The target is Phage PVL protein: MKIVTKKQLNLSQLIEWIWENEIKNISCRRLNRRVFEYVWVNENSDIEFNEDMVFRKDDMFEFEVEEEITENTRFKELVCLDVDDDYCSYKNVSISDFLGDRVRAVYISNDDFTMTLIWHDGKLVG

The starting nanobody, numbered sequentially along its chain, is: QVQLVESGGGLVQAGGSLRLSCAASGYTPGIIALGWFRQAPGKEREGVAAMDIVLGEALYADSVKGRFTISRDKGKNTVYLQMDSLKPEDTATYYCAALYRSENGGLKRQWGQGTQVTVSS

The two are predicted to dock like this:
């Protein structure tokens, strides 16, 4: 199963991640109250931006990541909805840790504090 | 090589509504975002709203959240700004803007000519 999740990094972390992993062809949006502030990562993993863009120490950038997941993929945190409509959070677990339990749905937590449904009714979503 | 044409500005009473439109034409495959900036006399130009074409999200300045809505026309490179509950402080020249990848690398910003919005008290 492939999912799209949102990640957030500061500038130094973002540059390191791009170059160490040879990331290509994505846009990264600067998170502040100003709109229209982006960094483009090109086909050579070069970082493109407007000449008048000023980078500040506290700048954070948001981007989307496509991830391949299975029921055995381990996550930093999963949120489970059980048959009693209760939500519980678990750390360093996989979906397979809950197979056979009274769990109806499993979600991942995103860095922007949203959740993405990844498993429902006994199977991965998508 | 991107051309931007705005329309829809005008004079409106406080509490009223206006809808701005912006059509992008010419070479558009490199466009990353389309959106709106505004500039009041004596102030710096500020971003108002953007439609992120790559991420598929609408973004707003804090000063307009809940009052303004940006939308995109499917199958066209046209964005709209619905402005509701207008205030005298919203009086400004509104500019359409495109952020795009240039042929020679790097990001460029293209501006439209602007359309005046005046909100009377």
């Amino acid at each position: 199963m492939k999912i799209v999740t949102k990640k957030q990094l500061n500038l130094s972390q973002l540059i390191e991640w791009i170059w160490e992993n040879e990331i290509k062809n994505i846009s990264c949006r600067r998170l502040n109250r100003r709109v229209f502030e982006y960094v483009w990562v090109n086909e050579n993993s070069d970082i493109e931006f407007n000449e008048d863009m000023v980078f500040r120490k506290d700048d954070m950038f948001e981007f989307e990541v496509e991830e391949e997941i299975t029921e055995n993929t381990r996550f930093k945190e999963l949120v489970c909805l059980d048959v009693d409509d209760d939500y519980c959070s678990y750390k360093n677990v996989s979906i397979s840790d809950f197979l056979g339990d009274r769990v109806r749905a499993v979600y991942i937590s995103n860095d922007d504090f949203t959740m993405t449904l990844i498993w429902h009714d006994g199977k991965l979503v998508g | 090589q991107v051309q931007l044409v705005e329309s829809g500005g005008g004079l409106v009473q406080a509490g009223g509504s206006l809808r701005l439109s912006c059509a992008a034409s010419g070479y558009t495959p490199g466009i990353i975002a389309l959106g709106w900036f505004r500039q009041a006399p004596g102030k710096e130009r500020e971003g108002v709203a953007a439609m992120d074409i790559v991420l598929g999200e609408a973004l707003y300045a804090d000063s307009v959240k809940g009052r303004f809505t940006i939308s995109r026309d499917k199958g066209k490179n046209t964005v709209y700004l619905q402005m509701d509950s207008l205030k005298p402080e919203d009086t400004a020249t509104y500019y359409c803007a495109a952020l795009y990848r240039s042929e020679n690398g790097g990001l460029k910003r293209q501006w439209g000519q602007g359309t005046q919005v005046t909100v009377s008290s």

All structures here are predicted, and every binding outcome is computed from them rather than measured.

## Candidate 1: L107P

If L107P goes ahead, the starting design is expected to remain the better binder. In the binder's CDR3, L107 rests against target residues Y38, W40, F49 and N50, whereas the proline variant cannot be placed reliably. Proline's shorter reach and constrained backbone may both contribute.

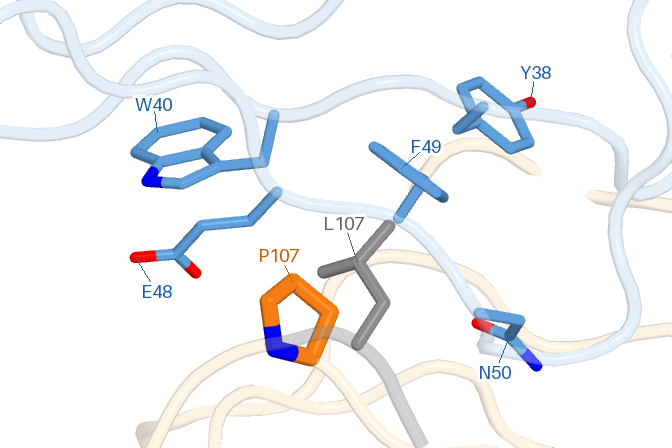
L107P overlaid on the earlier design's pose, with the old side chain gray, the new one orange, and target residues Y38, W40, E48, F49 and N50 blue. Here and below, any dashes link polar atoms that lie close in one sampled model; the text counts only contacts that most of the models share.

## Candidate 2: G106S

The G106S mutant is predicted to bind less avidly than the starting design. The backbone of CDR3 residue G106 hydrogen-bonds to target E48, and serine yields no dependable binding geometry. The loop may need glycine's small size or conformational freedom here.

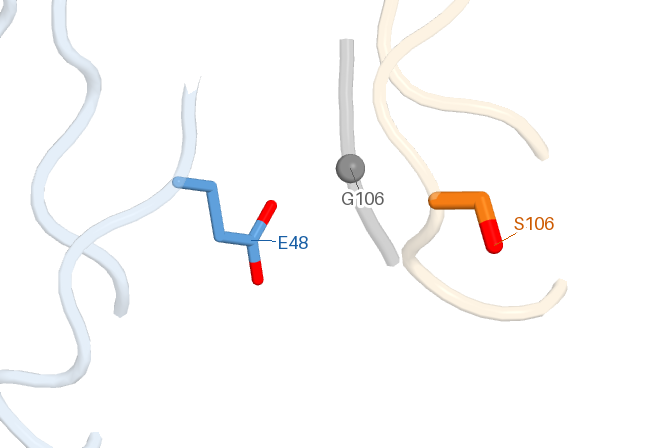
G106S beside target E48.

## Candidate 3: R101Y

In the R101Y variant, the modelled interaction is weaker than in the starting design. R101 in CDR3 lies against target W40 and forms salt bridges with E43 and E48. The variant's placement is uncertain, but neutral tyrosine cannot supply those charge pairs, which probably explains the loss.

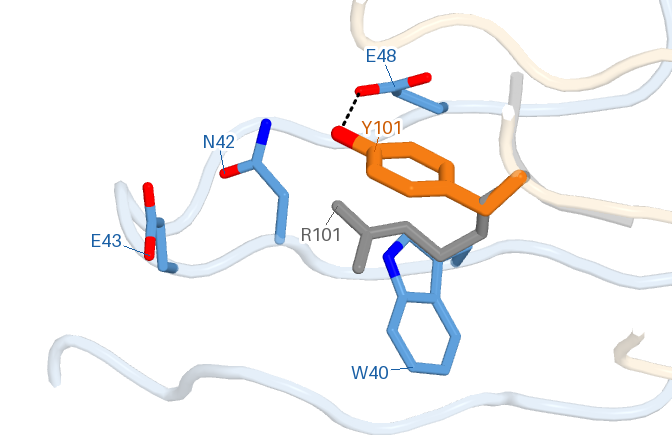
R101Y with target W40, N42, E43 and E48.

## Candidate 4: A33L+G106R

With A33L+G106R, predicted binding deteriorates relative to the starting design. Beforehand, A33 in CDR1 touches target F36 and Y38, and the binder's G106 hydrogen-bonds to target E48. No trustworthy arrangement emerges for the double mutant, and this comparison cannot separate the two changes. Neither is kept.

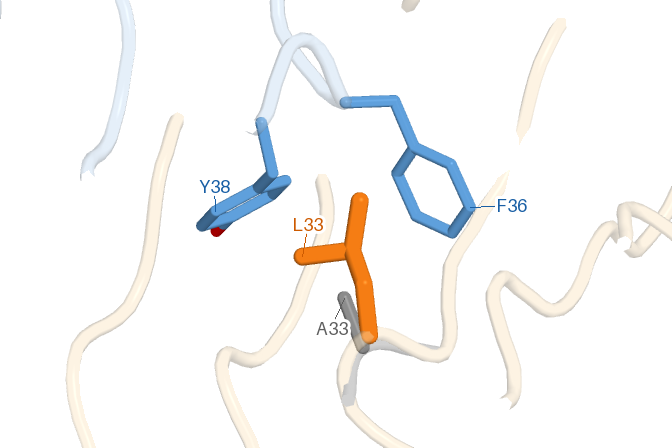
A33L overlaid on the earlier design's pose, near target F36 and Y38.

## Candidate 5: L55R

If L55R is made, the starting design is predicted to be outperformed. L55 in CDR2 leans on target E64. Arginine keeps that contact, adds a salt bridge to target E62 and hydrogen-bonds to the backbones of S27 and E62, apparently outweighing its proximity to the target's positive R29.

Elsewhere, binder framework residues F37 and G47 engage target V35 and R34, respectively, while binder A33, F37 and A97 lose contact with target F36. L55R is carried forward.

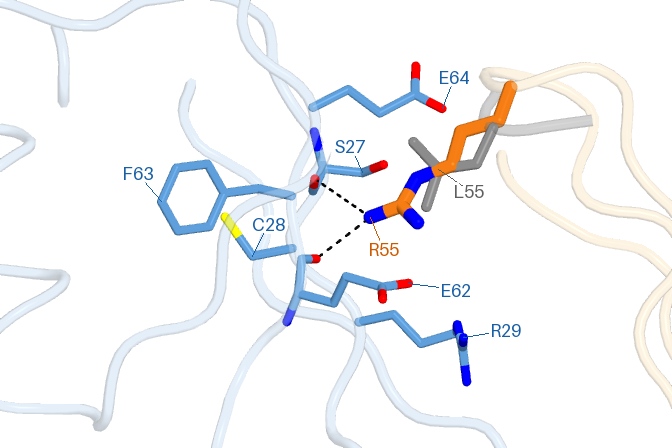
L55R among target S27, C28, R29, E62, F63 and E64.

## Candidate 6: L107E

The L107E mutant is expected to bind far less avidly than the best design so far. Binder L107 nestles among target Y38, W40, E48, F49 and N50, and the glutamate variant has no reliable placement. A negative charge probably suits neither the aromatic rings nor the nearby acid, so leucine stays.

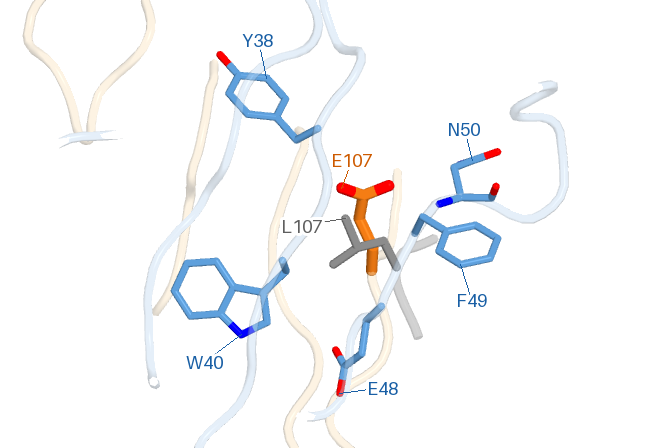
L107E with target Y38, W40, E48, F49 and N50.

## Candidate 7: A33L

In the A33L variant, the computed interaction is stronger than in the best design so far. Binder A33 now only grazes target Y38, whereas leucine packs against both F36 and Y38, and binder F37 regains target F36. The larger hydrophobic side chain seems to fill spare room, and it is retained. This points to G106R as the liability in candidate 4, although that design also lacks L55R.

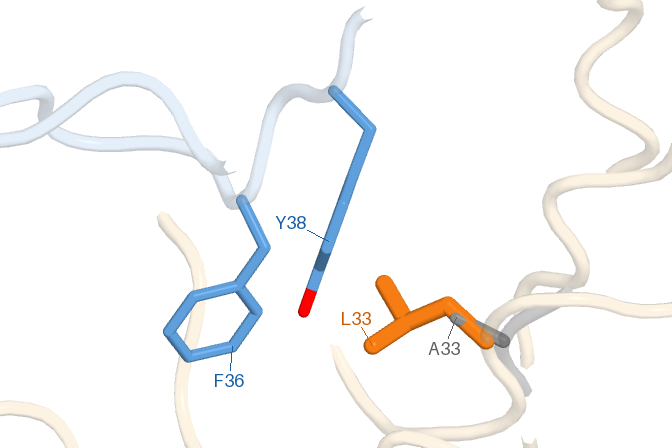
A33L beside target F36 and Y38.

## Candidate 8: V54T+N104S

With V54T+N104S, predicted binding improves over the best design so far. In CDR2, threonine preserves valine's contact with target W40 and adds a hydrogen bond to target S27. Position 104 in CDR3 makes no lasting contact before or after. The new bond is the likelier cause, but neither change is tested alone, and both are carried forward.

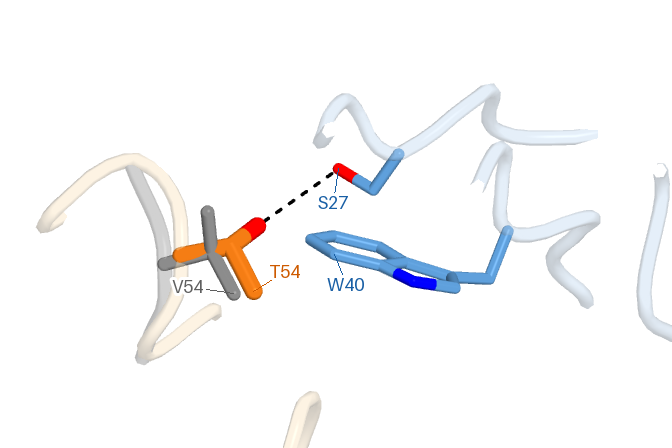
V54T with target S27 and W40.

## Candidate 9: G106R

If G106R goes ahead, the best design so far is expected to remain much the better binder. Glycine's backbone hydrogen bond to target E48 disappears, arginine finds no stable partner, and binder L107 loses target N50. Together with G106S, this suggests that a side chain here disturbs the loop's fit, even when its charge complements the target.

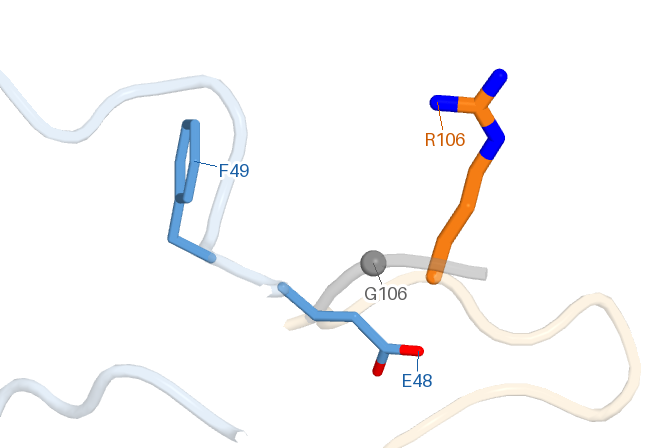
G106R near target E48 and F49.

## Candidate 10: L59Y

The L59Y mutant is predicted to bind much less avidly than the best design so far. L59 in CDR2 contacts target R29 and F36, but tyrosine keeps only R29. Binder I32 also loses target Y38, and binder L33 loses target F36. The bulkier, more rigid ring may unsettle the neighbouring hydrophobic packing.

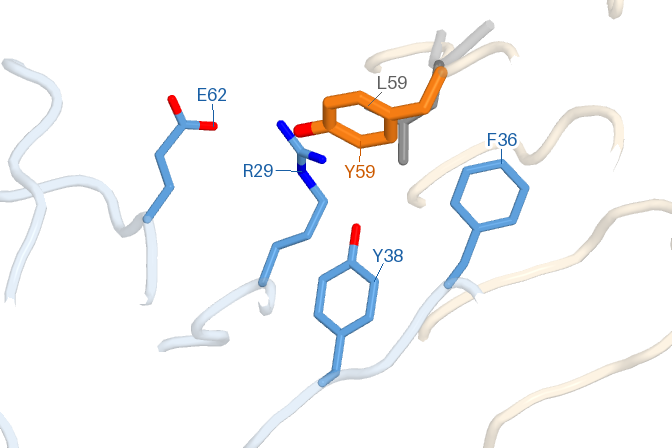
L59Y with target R29, F36, Y38 and E62.

## Candidate 11: I32D

In the I32D variant, the modelled interaction is greatly weakened relative to the best design so far. I32 in CDR1 sits against target Y38 and W40, while aspartate makes no persistent contact, plausibly because a small, charged group is a poor partner for these rings. Binder T54 loses its hydrogen bond to target S27, and binder R101 its salt bridge to target E48. A bridge gained between binder E57 and target R29 does not compensate.

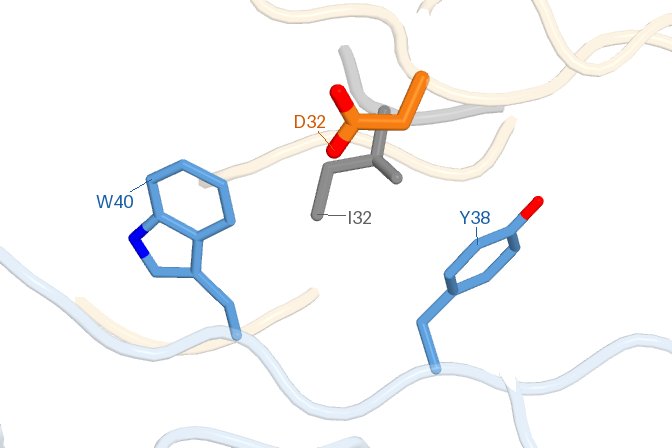
I32D beside target Y38 and W40.

## Candidate 12: R109W

With R109W, computed binding improves over the best design so far. In CDR3, arginine's hydrogen bond to the backbone of target F36 gives way to tryptophan packing against target N50. The adjacent binder residue K108 also gains a salt bridge to target E51, so part of the benefit may be indirect. R109W is retained.

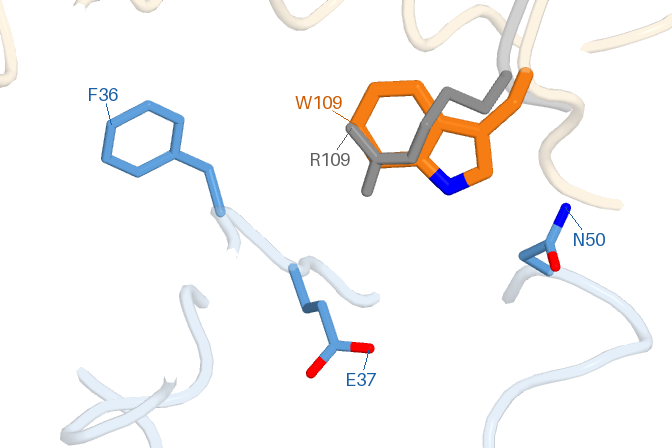
R109W with target F36, E37 and N50.

## Candidate 13: L107V

If L107V is made, the best design so far is predicted to stay ahead. Binder L107 now touches target Y38, V39, W40, E48, F49 and N50, with backbone hydrogen bonds to the last two. Valine retains only the packing against E48 and F49. Binder T54 also loses target W40, and binder K108 its bridge to target E51. Hydrophobicity alone seems insufficient without leucine's reach.

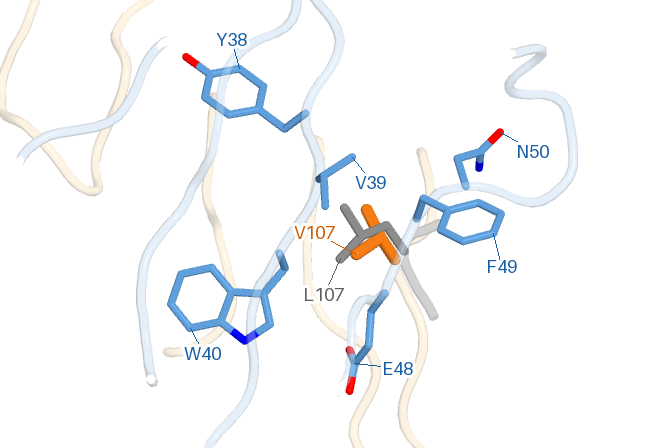
L107V among target Y38, V39, W40, E48, F49 and N50.

## Candidate 14: L99R

The L99R mutant is expected to bind far less avidly than the best design so far. L99 in CDR3 rests on target Y38, whereas arginine pairs with target E37 and touches N50. Binder W109 gains target F36 and E37, but binder T54 loses target W40, and binder L107 loses its backbone bond to target F49. The new salt bridge apparently cannot repay the disruption around the aromatic residues.

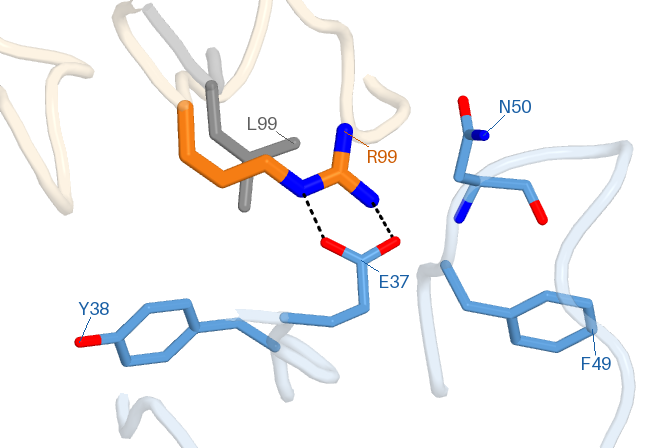
L99R with target E37, Y38, F49 and N50.

## Candidate 15: T54Q+E103P

In the T54Q+E103P variant, the predicted interaction is about as strong as in the best design so far. Like threonine, glutamine touches target W40 and hydrogen-bonds to S27. It also reaches target I26 and bonds to the backbones of N25 and S27. Binder position 103, in CDR3, has no consistent target contact in either form. Loss of the bridge between binder K108 and target E51 may offset the gains, though the two changes cannot be disentangled. Neither is adopted.

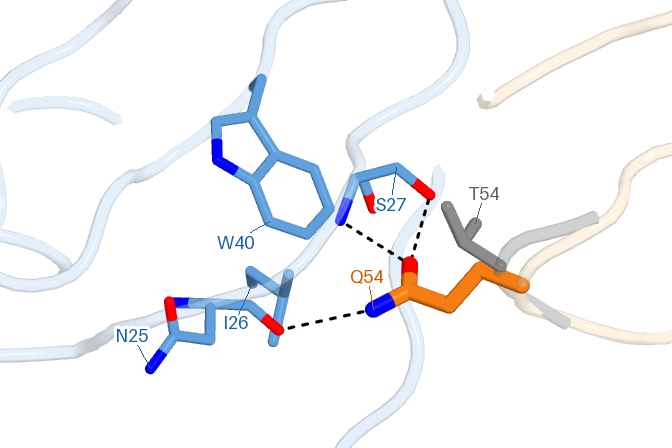
T54Q near target N25, I26, S27 and W40.

## Candidate 16: I32V+A50L

With I32V+A50L, predicted binding deteriorates sharply against the best design so far. Binder I32 ordinarily contacts target Y38 and W40, and A50 in CDR2 contacts target F36. Valine might leave a gap or leucine might crowd the interface, but the variant cannot be positioned with confidence, so the contacts do not settle the cause.

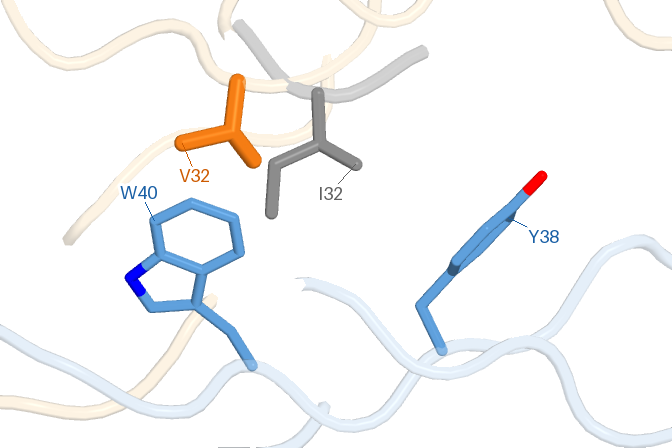
I32V beside target Y38 and W40.

## Candidate 17: D52V

If D52V goes ahead, the best design so far is expected to remain the better binder by a wide margin. D52 in CDR2 both touches and hydrogen-bonds to target Y38. The variant yields no reliable complex, perhaps because valine's side chain cannot form that bond.

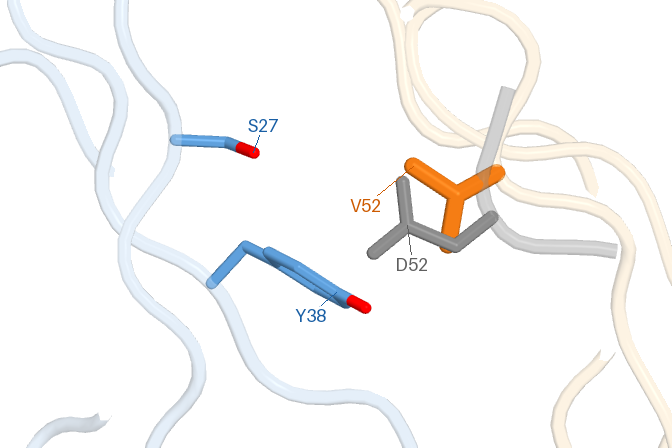
D52V with target S27 and Y38.

## The resulting design

The best design overall is candidate 12, which carries A33L+V54T+L55R+N104S+R109W. It is predicted to bind far better than the starting nanobody, with moderate confidence in the modelled interface.

Its sequence is: QVQLVESGGGLVQAGGSLRLSCAASGYTPGIILLGWFRQAPGKEREGVAAMDITRGEALYADSVKGRFTISRDKGKNTVYLQMDSLKPEDTATYYCAALYRSESGGLKWQWGQGTQVTVSS

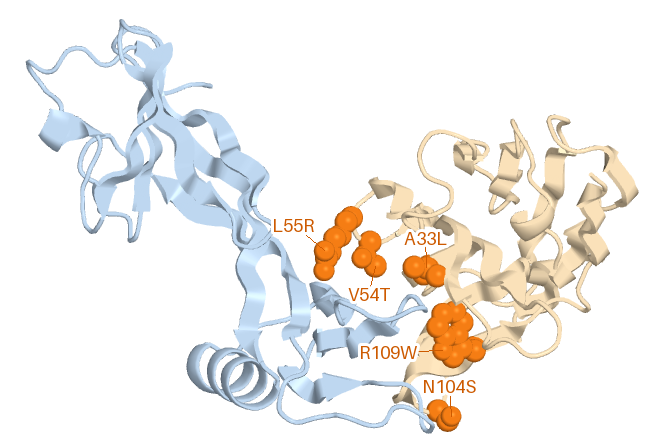
The final complex, with the target pale blue, the binder pale orange and the side chains that differ from the start as orange spheres.

The predictions favor a binder that covers target F36, Y38 and W40 with closely fitted aliphatic side chains, supplied by I32, L33, A50, L59, L99 and L107. Size appears to matter at each site: leucine is preferred to alanine at binder position 33, to tyrosine at 59 and to valine at 107.

Around this core, they favor specific polar partners. Binder D52 hydrogen-bonds to target Y38, and a polar residue at binder position 54, threonine or perhaps glutamine, reaches target S27. Binder R55 pairs with target E62, and binder R101 with target E43 and E48. In CDR3, glycine is preferred at 106 and tryptophan at 109, where it accompanies a salt bridge from K108 to target E51.

On the binder, the predictions argue against aspartate at 32, arginine at 99, glutamate or proline at 107, a side chain at 106, the I32V+A50L combination, and giving up the polar contacts of D52 or R101. New hydrogen bonds and salt bridges appear most useful when packing against target Y38 and W40 stays intact.